The starting design was a nanobody of 116 residues that sat against a mostly helical surface of its target, a winged helix DNA-binding domain-containing protein from Actinomycetes.

Target sequence: MFSCEFPKMSHPSKDLDTLIHPPLGFSLIAALCNLEDVDLRFLADLLEVGDSILSQTLAAMRDAGLVEVHEESAGRRNRTWVGVTDEGRRAFNRHVEALREIIASGT

Starting design: EVQLVESGGGLVQPGRSLTLSCAASGFTLSNKLAGWYRQAPGKQRELVAAIFFGIEIYADSVKGRFTISRDNAKNSIYLQMNSLRPEDTALYYCAAKNLVSGQAYWGQGTQVTVSS

Here is the predicted structure of the unmutated complex.
């Protein structure tokens, strides 16, 4: 029933977990859950990553429904805003709970 | 140039409280996975508590007694340790990690001794 019945981690959010497991994906969604909507340049500076890899990661997360990307004309320039969706928050919280269990049991 | 400096350790009686501080210089702490580890004589080093943005994680042995916090303006994290027990006696280390780059930082540790 236990290990024999779990051939691999098979789970309704498996595709979403592959976006959150990598360090950048995790850091990105953790930041968004904590800070709400932020502009793209602020997020790149905060995470100390390049615009190109950040944009690629965000595009994948948007396509998976984890984040929303919104472009707003504000004054003299367009700003790109990023926020986490309800599904993104749920997927993140599920992932964090799994991490807490692993970390709490030891290093 | 780059360092984490712990402070606030000492000798206290069981049941008392103590606050540890850890200040970072030369790098920004607020975007790091930051936390406290401890190592008692003859034991393996273990995670005590960690903070990453709005996430707080605690070892089962300290849940409900210890609280980690961060002050971004002071580039510091803290560990509030309440209801201290003799088994909390250990050398406490501050650590931080940039999860994206993998760069890690460690302090030299501050001793906490809980004894009657």

All structures and effects on binding were computed, and none was measured. Residues are numbered sequentially along each chain, not by an antibody scheme.

The binder's CDR2 supplied a hydrophobic core, with Phe52 and Phe53 around target Ala30, and Ile55 and Ile57 along the target stretch from Phe92 to Ile103. From CDR3, Leu99 lay against target Phe26, and Val100 against target Leu24 and Val49. Binder Asn31, Lys32 and Asn98 formed a polar cluster around target Glu48. Each design was built on and compared with the best so far, called the reference.

The first design put histidine in place of both Lys32 and Leu99 in the binder and came out far behind in the prediction. Lys32 had formed a salt bridge with target Glu48, and Leu99 had rested on target Phe26. Mostly uncharged but polar, histidine may have suited neither role, although the variant could not be placed reliably.

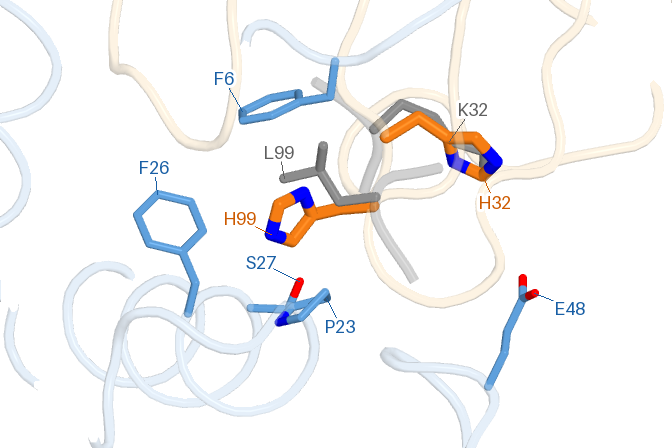
Histidine in place of binder Lys32 and Leu99, with old side chains gray, new ones orange, and target residues including Phe26 and Glu48 blue. In every panel, a dashed line is a polar contact in that particular model; only those that persist from model to model count as bonds in the text.

Arginine in place of Lys32, with proline in place of Phe53, was predicted to be strongly deleterious. Arginine kept the positive charge, whereas proline removed a ring that had touched target Ala30, Ala31, Asn34, Leu46 and Leu47. Proline also constrains the backbone, making it the likelier cause, though the changes were not separated.

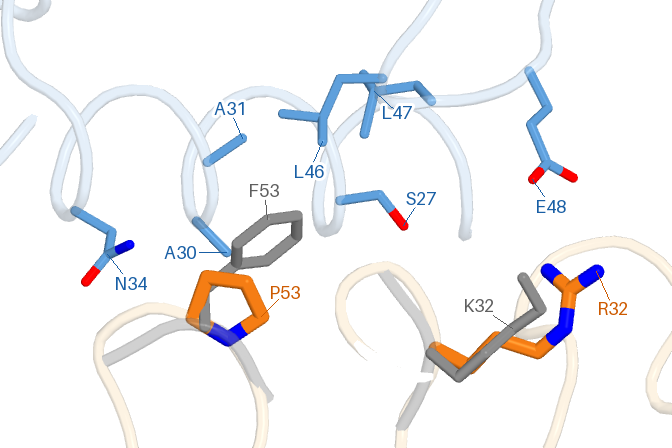
Proline in place of binder Phe53 and arginine in place of Lys32, laid onto the earlier pose near target Ala30, Leu46 and Glu48.

A design with asparagine in place of Gly54 and isoleucine in place of Leu99 fell far behind in the prediction. The Gly54 backbone had hydrogen-bonded to target Asn34. Adding a side chain may have strained that turn, or isoleucine's branching may have fitted target Phe26 less well.

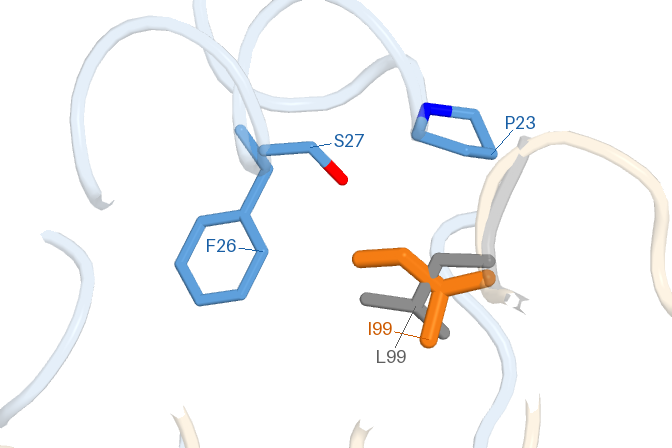
Isoleucine in place of binder Leu99, beside target Pro23, Phe26 and Ser27.

Isoleucine in place of Phe53 and methionine in place of Ala59 were together predicted to be highly deleterious. Ala59 had only grazed target Ala104, while Phe53 had spanned the patch between target Ala30 and Leu47. No dependable pose emerged, but a smaller aliphatic group would plausibly cover that patch less fully than a ring.

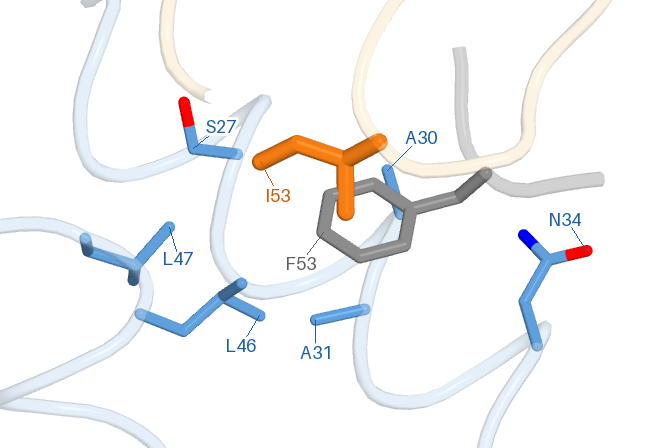
Isoleucine in place of binder Phe53, among target Ala30, Ala31, Asn34, Leu46 and Leu47.

With leucine in place of Ile55 and glutamine in place of Ile57, the binder came out far behind in the prediction. Ile55 had lain against target Phe92 and Val96, and Ile57 against target Arg100 and Ile103. Altered shape at one position or added polarity at the other could have loosened this largely nonpolar contact.

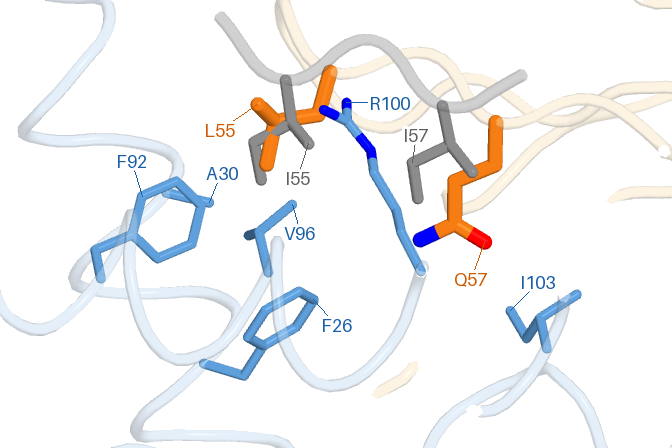
Leucine in place of binder Ile55 and glutamine in place of Ile57, near target Phe92, Val96, Arg100 and Ile103.

Phenylalanine in place of Ile55, combined with tyrosine in place of Glu56, was predicted to be deleterious. The phenylalanine kept contact with target Phe92 and reached target Ala30, Cys33 and Asn34, but left Val96. Tyrosine preserved the backbone hydrogen bond to target Arg100. The ring's new neighbours may not have compensated for the fit it gave up.

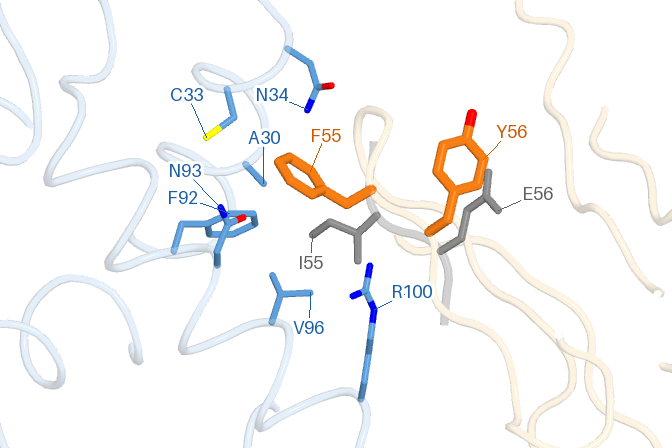
Phenylalanine in place of binder Ile55 and tyrosine in place of Glu56, with target Cys33, Asn34, Phe92 and Arg100.

Threonine in place of Lys32, as a single change, came out far behind in the prediction. Short and uncharged, threonine could not reproduce the salt bridge to target Glu48, and the binder's placement became uncertain. This suggested that the starting interface relied on that charge pair.

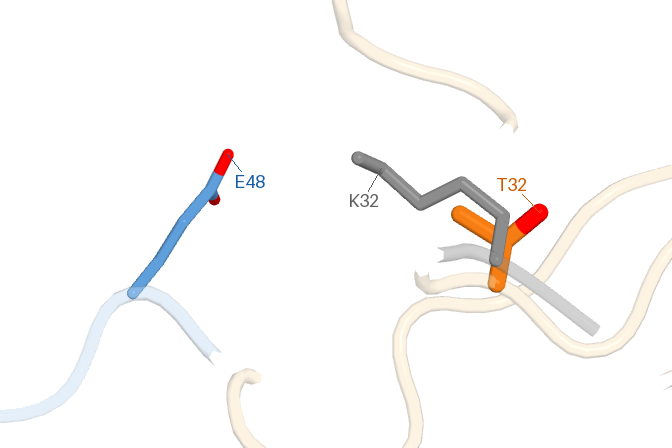
Threonine in place of binder Lys32, near target Glu48.

The next design had isoleucine in place of Val100 and glutamate in place of Ala104, both in CDR3, and was predicted to be beneficial. Isoleucine retained valine's contacts with target Leu24 and Val49 and added target Ser27 and Leu47. Binder position 104 made no consistent contact before or after, so fuller packing by the extra carbon was the simpler explanation, though it was not tested alone. Both changes entered the reference.

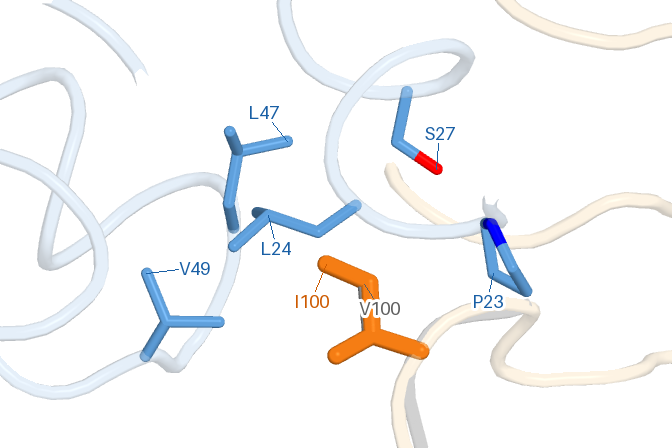
Isoleucine in place of binder Val100, among target Leu24, Ser27, Leu47 and Val49.

Valine in place of Phe52 with tryptophan in place of Ile55 left the design far behind the new reference in the prediction. Phe52 had covered target Phe26, Ser27 and Ala30. Valine may have left a gap there, and tryptophan may have crowded target Phe92 and Val96, but the pose was too uncertain to tell.

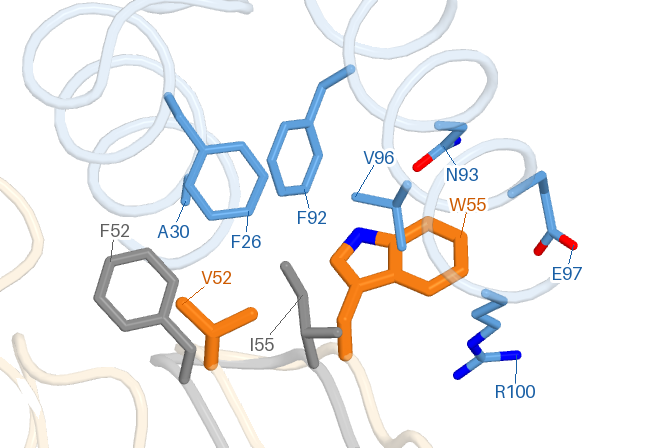
Tryptophan in place of binder Ile55 and valine in place of Phe52, near target Phe26, Ala30, Phe92 and Val96.

Isoleucine in place of Asn31, alongside tryptophan in place of Tyr58, was predicted to be strongly deleterious. Asn31 had hydrogen-bonded to target Glu48 and the backbone of target Leu46, which an isoleucine side chain cannot do. Tyr58 had only brushed target Ala104, although an effect of the larger ring could not be excluded.

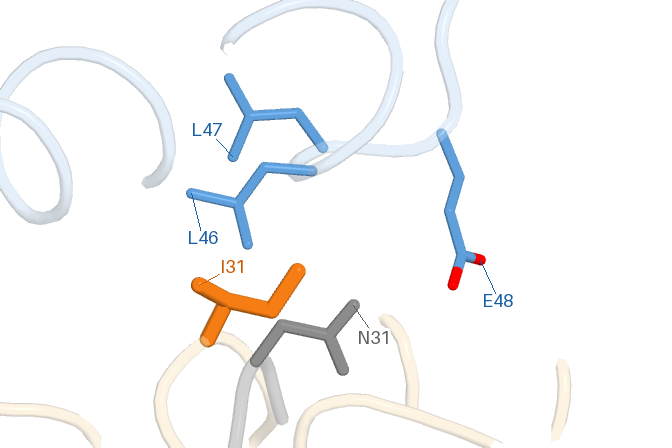
Isoleucine in place of binder Asn31, beside target Leu46, Leu47 and Glu48.

Pairing glutamate in place of Asn31 with phenylalanine in place of Ile55 put the binder far behind in the prediction. Glutamate brought a negative charge to a position facing target Glu48, where repulsion was plausible. Phenylalanine at 55 had earlier accompanied a smaller loss, but with a different partner change and reference.

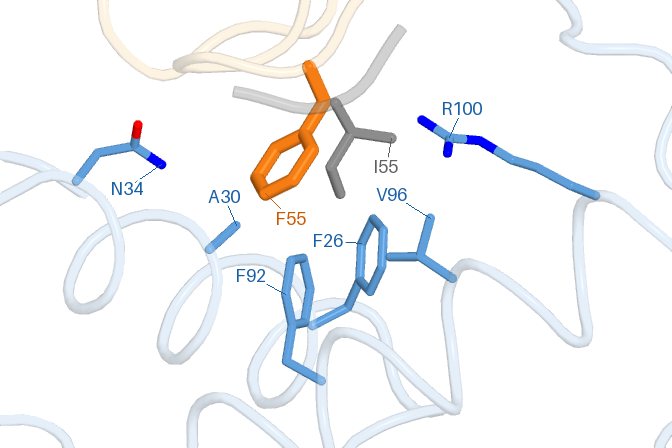
Phenylalanine in place of binder Ile55, near target Asn34, Phe92 and Val96.

On its own, lysine in place of Ile55 was predicted to be highly deleterious. It replaced a compact hydrophobic group next to target Phe92 and Val96 with a charged one, and the complex could no longer be modelled with confidence. The cost of burying a charge against nonpolar side chains was a likely reason.

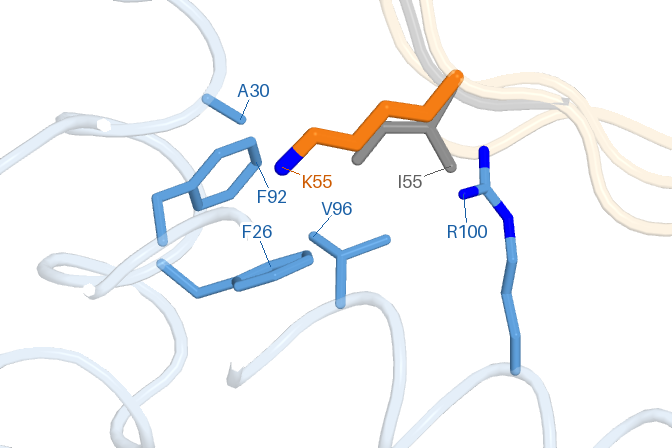
Lysine in place of binder Ile55, laid onto the earlier pose beside target Phe92, Val96 and Arg100.

A design carrying valine in place of Phe53 and tyrosine in place of Ile55 came out far behind in the prediction. It removed the ring that had reached target Leu46 and Leu47 and added one at the position facing target Phe92 and Val96. Aromatic and branched side chains thus appeared not to be interchangeable between these sites.

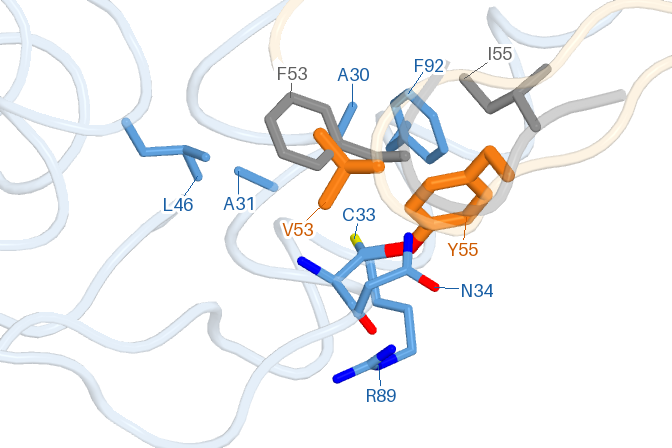
Tyrosine in place of binder Ile55 and valine in place of Phe53, with target Ala30, Asn34, Leu46 and Phe92.

Glutamine in place of Glu56, together with glutamate in place of Lys97, came out ahead in the prediction. Position 56 kept its backbone hydrogen bond to target Arg100. Lys97 had lacked a stable partner, whereas the new glutamate lay against target Phe2 and Ser3, hydrogen-bonding to the backbone of both and to the serine side chain. A carboxylate is a good acceptor for such donors, so this hold on the target's N-terminus may explain the gain, although glutamine could have contributed. Both changes were carried forward.

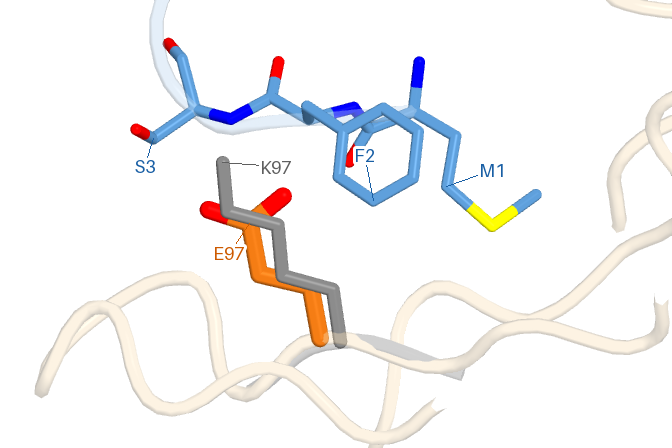
Glutamate in place of binder Lys97, beside target Met1, Phe2 and Ser3.

Arginine in place of Ser30 was predicted to be beneficial as a lone change. Serine had made no regular contact, while arginine reached target Leu46, probably using the nonpolar stem of its long side chain. The backbone hydrogen bond from binder Gly54 to target Asn34 disappeared, suggesting that it was dispensable here. This design became the reference.

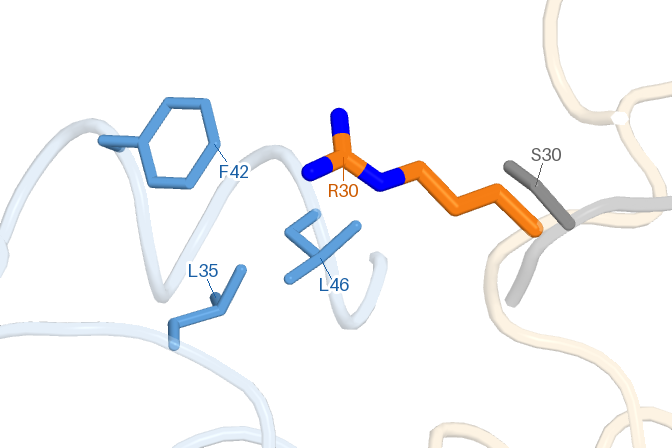
Arginine in place of binder Ser30, near target Leu35, Phe42 and Leu46.

With leucine in place of Arg30 and glycine in place of Leu99, the design dropped far behind in the prediction. Leu99 had by now touched target Ser3 as well as Phe26, and glycine removed that side chain while making the loop more flexible. Leucine at 30 may also have fallen short of target Leu46.

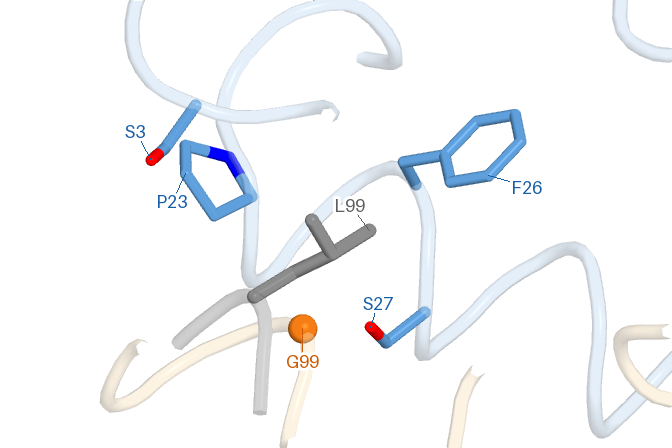
Glycine in place of binder Leu99, near target Ser3, Pro23, Phe26 and Ser27.

Threonine in place of Phe53 and aspartate in place of Gln56 were jointly predicted to be strongly deleterious. The bond from position 56 to target Arg100 ran through the backbone and had persisted with glutamate, tyrosine and glutamine. Loss of the broadly packed Phe53 ring was therefore the more probable cause, though no reliable pose confirmed it.

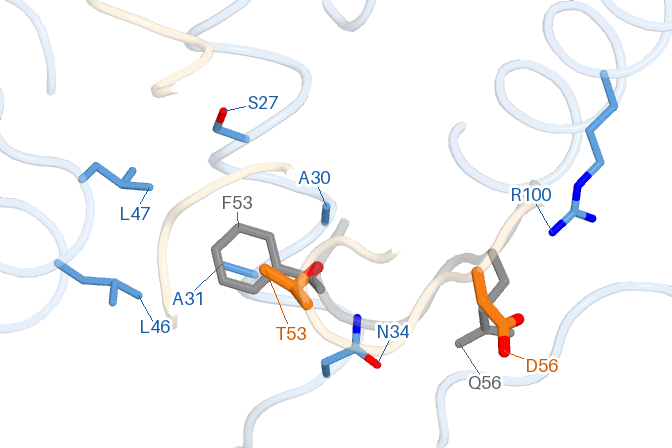
Threonine in place of binder Phe53 and aspartate in place of Gln56, with target Ala30, Asn34, Leu46 and Arg100.

Histidine in place of Lys32, this time alone, was predicted to be about neutral, and the reference was kept. The salt bridge to target Glu48 was lost, as were the hydrogen bonds to it from binder Asn31 and Asn98. Meanwhile, binder Glu97 and Glu104 gained hydrogen bonds to the backbone of target Phe2 and Met1, respectively. These may have offset the loss, a support unavailable to the earlier Lys32 variants, which lacked both glutamates.

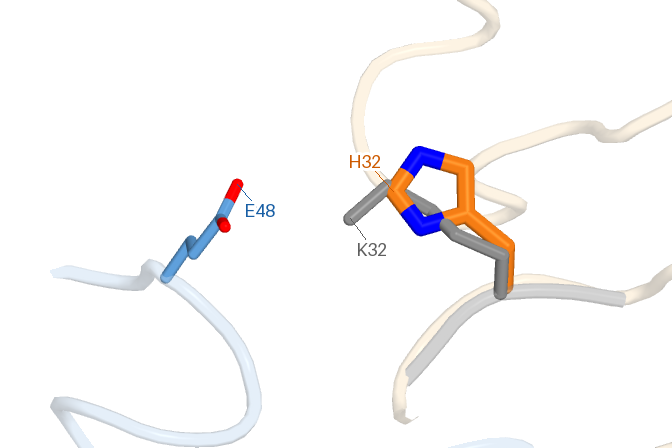
Histidine in place of binder Lys32, near target Glu48.

The best design overall had arginine in place of Ser30, glutamine in place of Glu56, glutamate in place of both Lys97 and Ala104, and isoleucine in place of Val100. It came out far ahead of the start in the prediction, with a confidently modelled interface in which binder Leu33, Tyr37, Leu47, Glu104 and Trp106 also gathered around target Met1 and Phe2.

Final design: EVQLVESGGGLVQPGRSLTLSCAASGFTLRNKLAGWYRQAPGKQRELVAAIFFGIQIYADSVKGRFTISRDNAKNSIYLQMNSLRPEDTALYYCAAENLISGQEYWGQGTQVTVSS

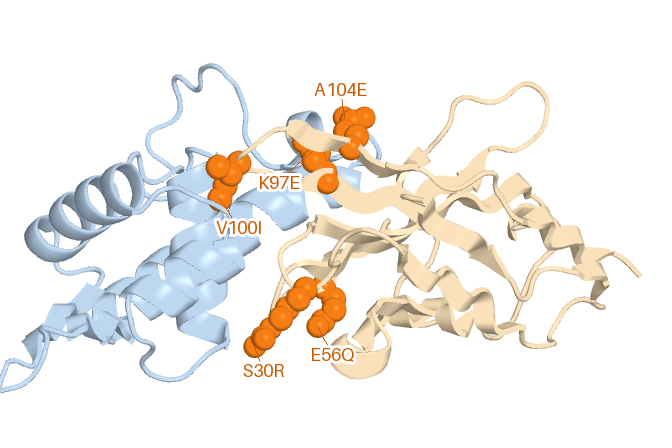
The whole final complex, with the target pale blue, the binder pale orange and side chains that differ from the start as orange spheres.

Against this target, the predictions favored a closely fitted hydrophobic core. In the binder, that meant aromatic rings at 52 and 53 around target Ala30, isoleucines at 55 and 57 along the target stretch from Phe92 to Ile103, leucine at 99 on target Phe26, and isoleucine at 100 between target Leu24 and Val49. Around the core they favored arginine at 30 by target Leu46, glutamate at 97 facing the target's N-terminus, and asparagines at 31 and 98 with lysine at 32 around target Glu48, although histidine served about as well at 32 once the N-terminus was engaged.

The predictions disfavored a positive charge at binder position 55 and, in the starting design, threonine at 32. They also went against designs that removed a ring at 52 or 53, added one at 55, or replaced Asn31, Ile57 or Leu99, though that advice rests on paired changes and is less certain for any single position.